# Fitting a minibinder to the UPF0311 protein IP80_11910

An arginine stands on a β-strand of our target, its positive charge close to a patch of leucines and aromatic rings. The target is the UPF0311 protein IP80_11910 from Betaproteobacteria, possibly just one domain of it, and the binder is a 93-residue miniprotein. Every structure and every change in binding here is predicted, not measured.

The target sequence: MARICCEVGALVSLGPAPRGERRYVPLGGGTVVGPELNGTLVEGGVDWQLLRSDGVLEIAAHYVIRTDDGALVEVQSDGLRHGPPEVMARLARGEAVPREAYFFRTLVRFTTGAPAWQHLNRTMALACGQREAQRVLLDLYRIT

The starting binder: SRERRRFLRRLFRDHREVIEYILRRLRRRRRRRRRRGDDDDDDDEYEDEYDAQLRRILRAMLAFLASEGDENADPESLGLRITGPFGEDFVAQ

A model of the two together, with the target as the first chain:
Amino acid sequence: MARICCEVGALVSLGPAPRGERRYVPLGGGTVVGPELNGTLVEGGVDWQLLRSDGVLEIAAHYVIRTDDGALVEVQSDGLRHGPPEVMARLARGEAVPREAYFFRTLVRFTTGAPAWQHLNRTMALACGQREAQRVLLDLYRIT
Amino acid sequence: SRERRRFLRRLFRDHREVIEYILRRLRRRRRRRRRRGDDDDDDDEYEDEYDAQLRRILRAMLAFLASEGDENADPESLGLRITGPFGEDFVAQ
């Protein structure tokens, strides 16, 4: 389907809550490049996170793609990130970590009113993620 | 192709935890609506249809994983269509 490169801002923690640490990451711009979807990311997206006491990070990202033809596509990406504590600590420090060293997978849904892109409303994707210091890389596999 | 099926089986297996996580969230959402007695709300059909399509796809993926060991099992026979980040020939990635 496509590869997404999403710029990420500084993490904002809301502190400990009943299910773990509540936090979010502001999402910046970025790129979408692939055989089925091409464009840029609209600034102002957010990745809402919950860091559970067992070390699993629950991810709920919400942002907009502007396609090369000017359509707007809402993206909702929900999933999990976890791994060995020493690996997760390296990620938290912004160190480069191979994606094979941890788990980062999401399910992706799309919403759009654009006539040329209505098929995305019936489309799901599997995402294979990689977290870097200032960006997230997502490889999308379309499932319909 | 046998290589394509092996890759898709690994891809789905690597997402199994997330699939099950999302399915649990969908079940919790339905239970909350039933408890409140608001099942006849105007918006429920769109939410249910959207969630129903998601559940159908996720259940088909789990059914494919449950056929592990059946060399003839194919996601397309379960109504699934899959395209990778570089196109349909993602086995070479």

That arginine is the target's R105. The binder's first helix runs past it, a second helix lies over target M124 and R109, and a short strand pairs with the target's chain ends. Substitutions are always in the binder. We compare each design with the reference, the best so far, which is initially the starting binder.

## The strand and the first helix

The T83V pair of changes, in full T83->V + A92->D, is predicted to spare affinity for the target. Valine gives up threonine's side-chain hydrogen bonds to target E36 and R142 but keeps the backbone pairing with M1 and R142, so the hydroxyl looks dispensable. Position 92 stays clear of the target.

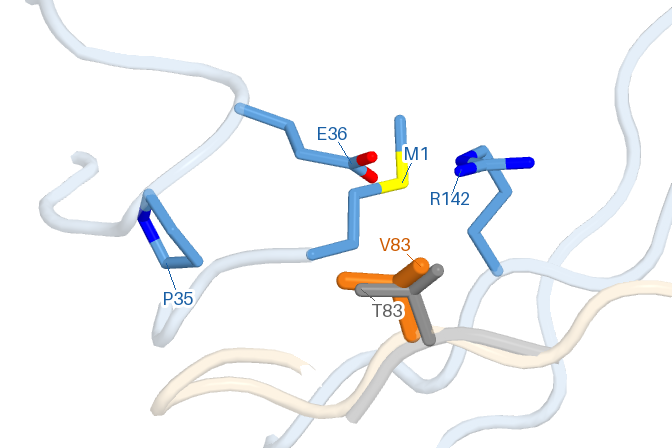
T83->V beside target M1, E36 and R142, with the old side chain gray, the new one orange and the target's residues blue. The close-ups each come from a single predicted structure, whose polar contacts are dashed; some don't hold up in repeat predictions, and the text doesn't count them.

Next, V18->L + F86->W: probably a wash in predicted binding. Binder V18 nestles among target G79, L80, F103 and R105 through L107. Leucine keeps most of that seat, losing L80 and F103, while the loop tryptophan settles against target R3 and V33. Neither is carried forward.

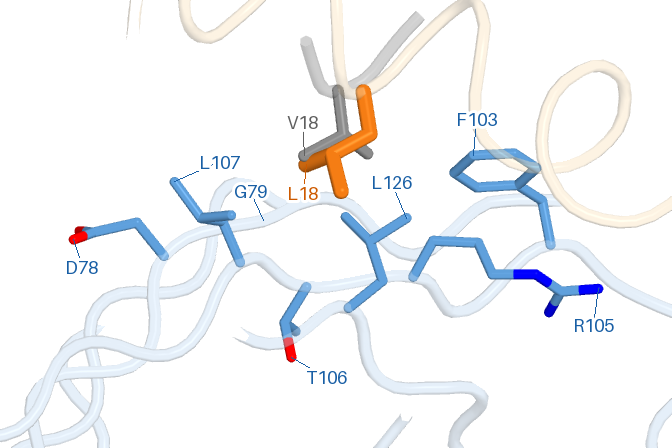
V18->L among target G79, F103, R105, T106 and L107.

On this prediction, E20->Q + R81->K would make binding no different. Position 20 has no lasting contact either way. Lysine at 81 puts its charge near the like-charged target R142, but preserves the backbone pairing with T144, which needs no particular side chain.

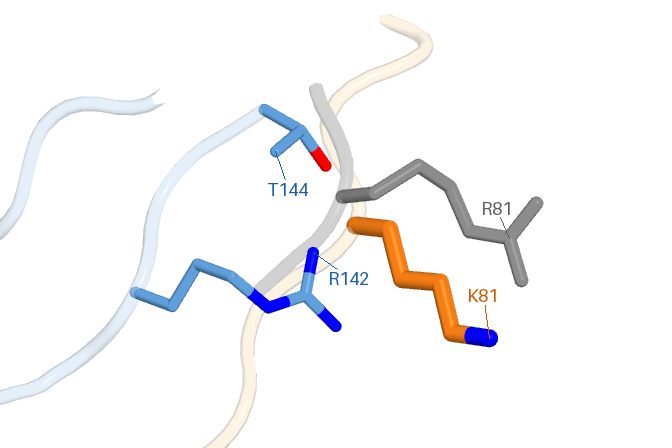
R81->K near target R142 and T144.

The R25->Q + R81->Q substitutions are expected to leave affinity about where it is. Glutamine at 81 also keeps the backbone pairing. At 25, the salt bridge to target D78 disappears, which suggests that this bridge contributes little. Our reference is still the starting binder.

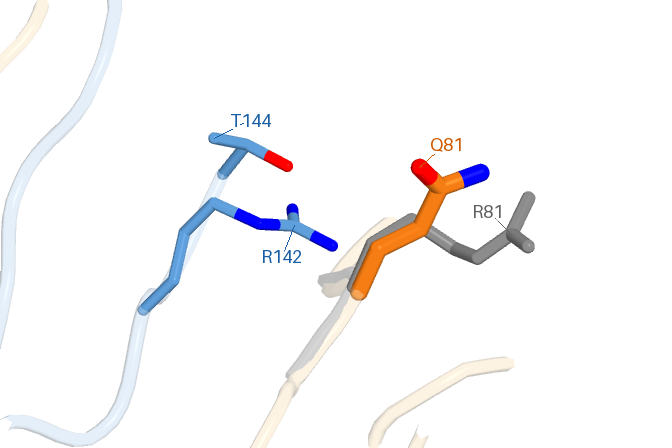
R81->Q near target R142 and T144.

## The first helix across the sheet

For H15->D + I19->M, the prediction is a large impairment. Binder H15 lies against target R105 and L126 and hydrogen-bonds to the backbone of A127. Aspartate loses that bond and gains a salt bridge to R105, while methionine loses isoleucine's faint contact with L107. Why doesn't a salt bridge help? Perhaps stripping water from a carboxylate beside L126 costs more than it returns, though the two substitutions aren't separated.

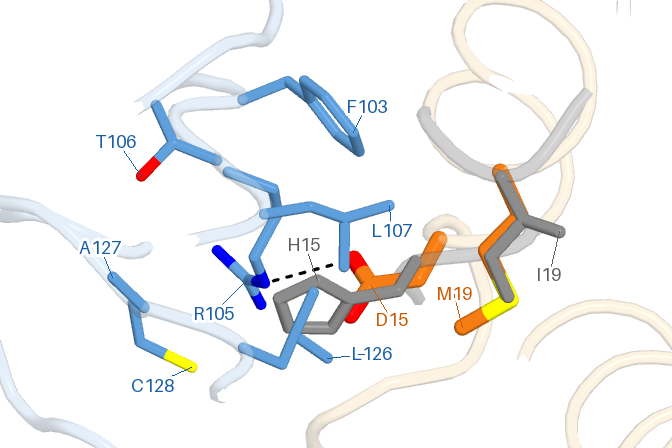
H15->D + I19->M with target R105, L107, L126 and A127.

In the model, L11->Y + F12->M would make binding much weaker. Tyrosine still reaches target L126 and Y141, as leucine does. Methionine, however, loses the phenylalanine's hold on L126 and I143, and binder D14 loses its bridge to R105. The missing ring is a plausible cause, but the bulkier tyrosine may contribute too.

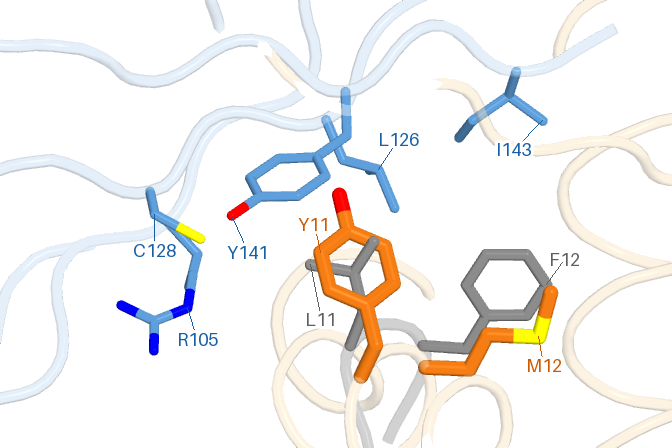
L11->Y + F12->M with target L126, Y141 and I143.

The F7->M + V18->A substitutions compromise predicted affinity. Methionine no longer meets target Y141, and alanine retains only R105 from valine's broad seat. Both remove nonpolar contact, so either could be responsible.

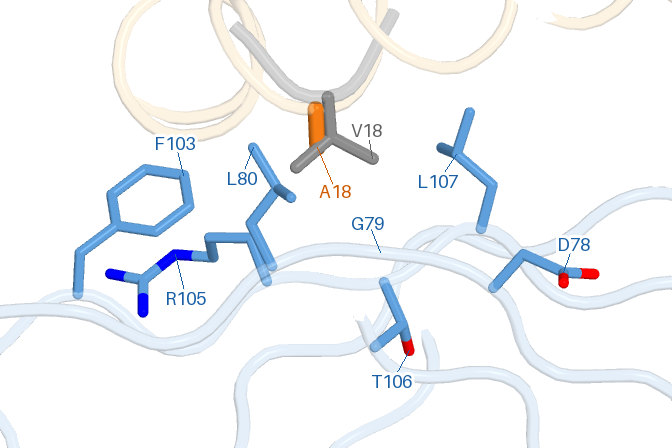
V18->A with target L80, F103, R105 and L107.

Now F7->L + F12->D: a probable impairment, by the computation. Leucine keeps the contact with target Y141, but aspartate abandons L126 and I143, a greasy surface with little to offer a charge. Both replacements of binder F12 lose this contact and accompany a setback, which points to the ring, although neither is tested alone.

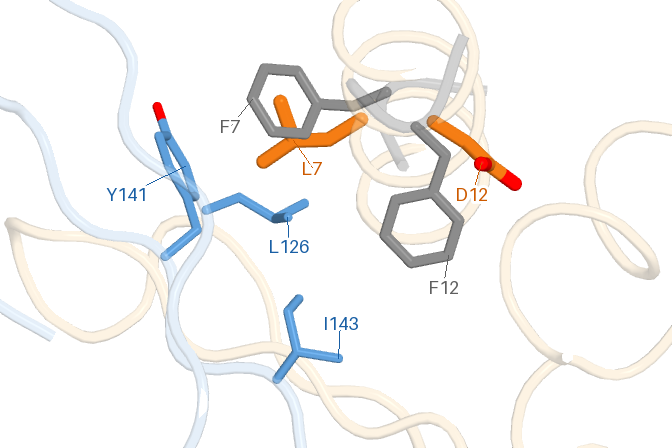
F7->L + F12->D with target L126, Y141 and I143.

On this prediction, H15->F + R25->E would leave binding essentially unchanged. Phenylalanine cannot make histidine's hydrogen bond, yet it spreads over target R105, L107, L126, A127 and C128. Set beside the aspartate result, this suggests that position 15 suits a ring, with or without the bond. The bridge from 25 to target D78 again goes without evident cost.

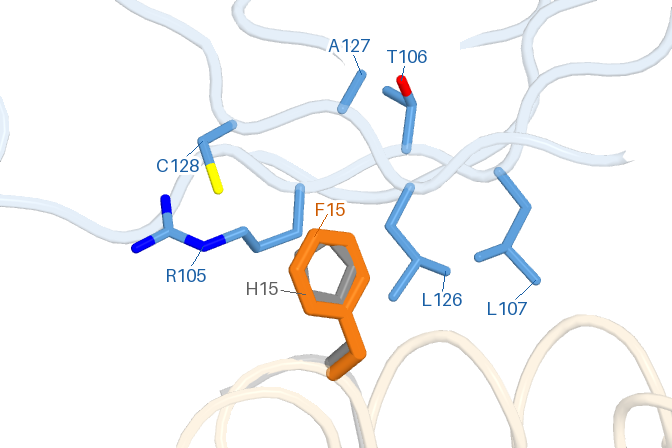
H15->F against target R105, L107, L126, A127 and C128.

The V18->F + R81->Q substitutions are predicted to reduce affinity. Glutamine at 81 keeps its pairing and was tolerated earlier, so suspicion falls on the phenylalanine. It lies toward target D78, away from R105 and T106, while binder E17 loses L80 and H82 and binder Y21 no longer rests against E58. The ring seems too large for this seat.

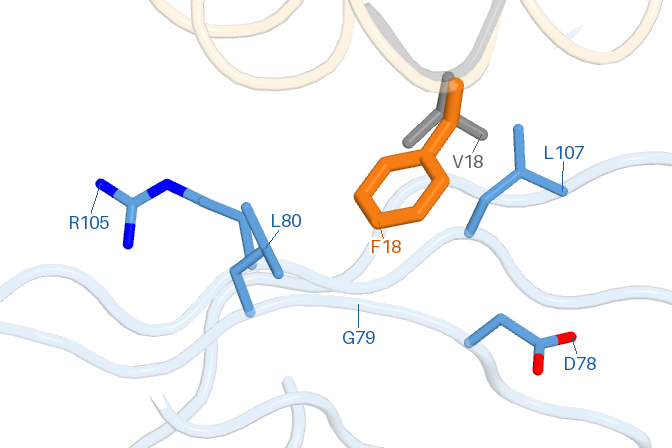
V18->F near target D78, G79, L80 and L107, with the old binder laid onto the new pose.

## Helix and strand contacts together

For I19->L + I82->R, the modelled verdict is a probable wash. Leucine, like isoleucine, only grazes the target around L107. Arginine at 82 gives up the nonpolar contact with target I143 and just brushes R142. The contacts don't explain why that loss is tolerated.

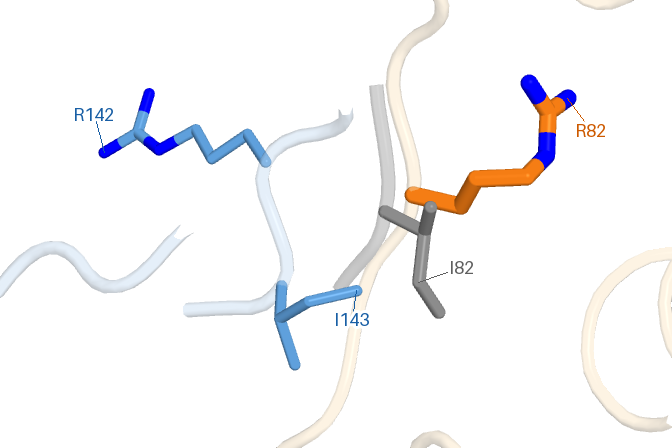
I82->R beside target R142 and I143.

By the computation, V18->T + Q53->D would make binding no different. Threonine has nearly valine's shape, stays against target R105, T106 and L107, and adds a hydrogen bond to the R105 backbone. This fits the idea that size matters most at 18. In the second helix, aspartate trades a hydrogen bond to the backbone of target R122 for a salt bridge with its side chain.

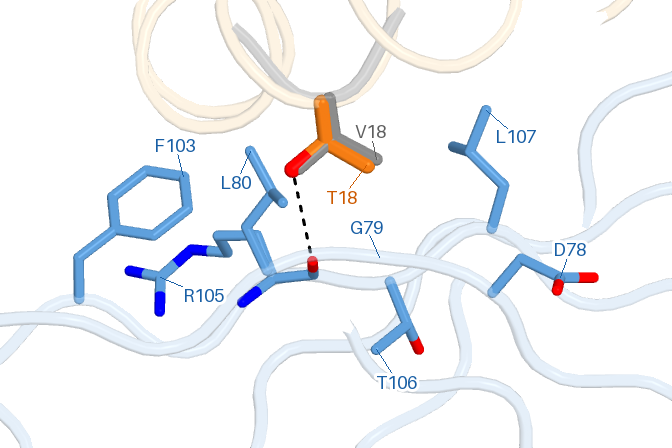
V18->T among target R105, T106 and L107.

The T83->W + P85->M substitutions are predicted to spare affinity. The binder shifts its pose, and position 83 loses its pairing with target M1 and R142 as tryptophan moves against T144. Methionine loses proline's contacts with A2, D139 and Y141. The contacts don't account for such a mild result, and we keep the starting binder as the reference.

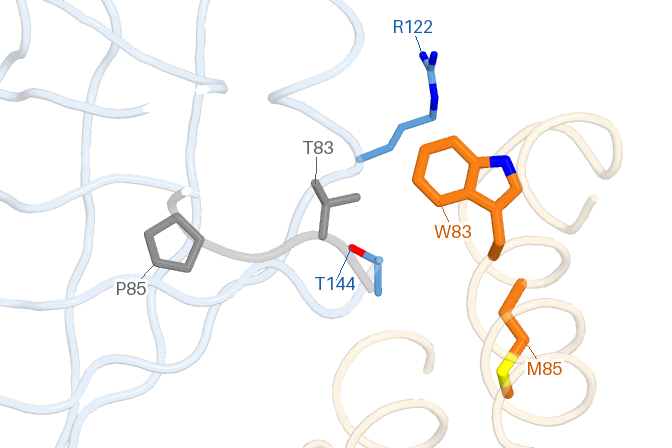
T83->W + P85->M with target R122 and T144, the old binder laid onto the new pose.

## The second helix, by R109 and R122

Y50->K + T83->I: a probable improvement in predicted binding. Tyrosine at 50 leans on target R109, whereas the long, flexible lysine hydrogen-bonds to T111 and the backbone of F110. Isoleucine behaves much as valine did at 83, keeping the backbone pairing and lying against E36 and R142. The new bonds or the larger nonpolar side chain could be helping, and we cannot divide the credit. This design becomes the reference.

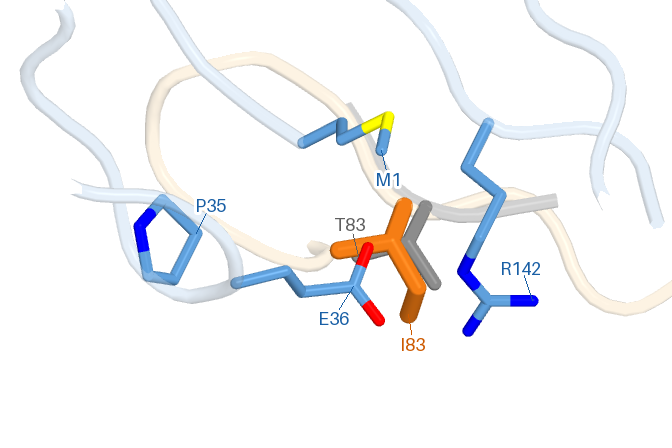
T83->I beside target M1, E36 and R142.

Against this new reference, D14->N + L54->Q would make predicted binding no different. Asparagine gives up the salt bridge to target R105. Binder L54 sits against target L107, R109 and M124; glutamine loses L107 but keeps the others and hydrogen-bonds to R109, which may compensate. Neither substitution is kept.

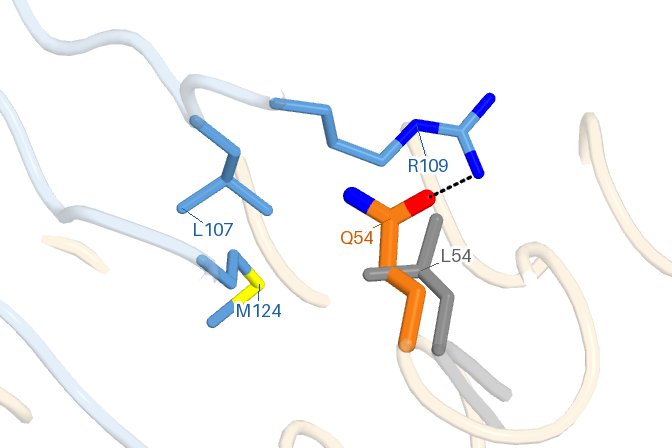
L54->Q with target L107, R109 and M124.

The E17->P + L54->K substitutions are expected to compromise affinity. Proline loses glutamate's contact with target L80 and its hydrogen bond to H82, touching F103 instead, and proline generally strains a helix. Lysine loses L107 and M124 and, unlike glutamine, brings a positive charge up to R109. Either change could explain the decline.

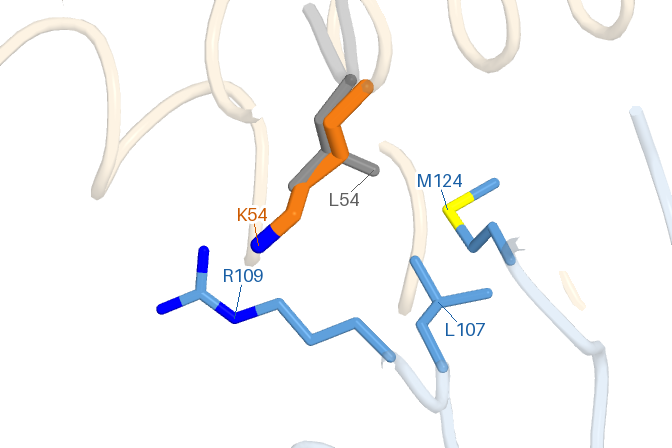
L54->K with target L107, R109 and M124.

For Q53->R + V91->N, the prediction is a probable improvement. In the reference, Q53 only skims target R122, and arginine now lies against it. Despite their like charges, arginines can rest together through their long chains and flat ends. Position 91 stays off the target, though the nearby binder P85 exchanges A2 for L140, and binder R81 regains its pairing with T144. Neither substitution is isolated, and both are carried forward.

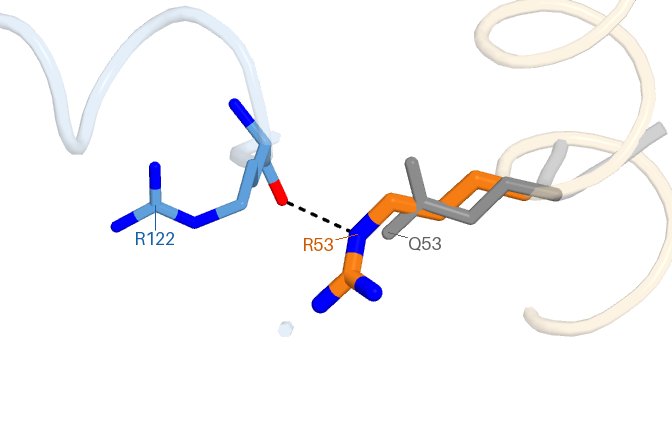
Q53->R beside target R122.

## The whole interface

The best design overall carries Y50->K + Q53->R + T83->I + V91->N. Its predicted binding is far better than that of the starting binder, and its modelled interface is a confident one.

The final binder: SRERRRFLRRLFRDHREVIEYILRRLRRRRRRRRRRGDDDDDDDEYEDEKDARLRRILRAMLAFLASEGDENADPESLGLRIIGPFGEDFNAQ

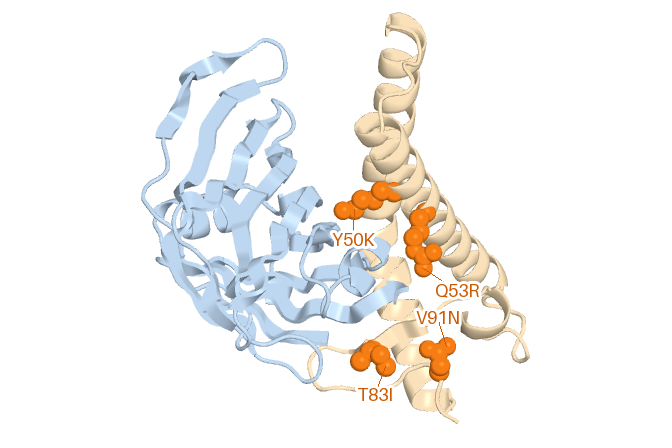
The final complex, with the target pale blue, the binder pale orange and the side chains that differ from the start as orange spheres.

So what does this target want? Bearing in mind that substitutions came in pairs, the predictions favor nonpolar cover for target L126, Y141 and I143, supplied by binder F7, L11 and especially F12. Beside target R105, they favor a ring at binder 15, histidine or phenylalanine, and a medium side chain at 18: valine, threonine or leucine.

In the second helix, they favor leucine or glutamine at 54, facing target R109 and M124. The improved designs bring lysine at 50, reaching target F110 and T111, and arginine at 53, against R122. The best design also keeps its strand paired with target M1, R142 and T144, with isoleucine at 83, while the side chain at 81 is forgiving. The salt bridges from binder 14 and 25 appear optional.

The predictions argue against aspartate at 12 or 15, removing the ring at 12, alanine or phenylalanine at 18, and proline at 17 combined with lysine at 54. On this surface, they favor a side chain that fits its seat over one that merely offers the opposite charge.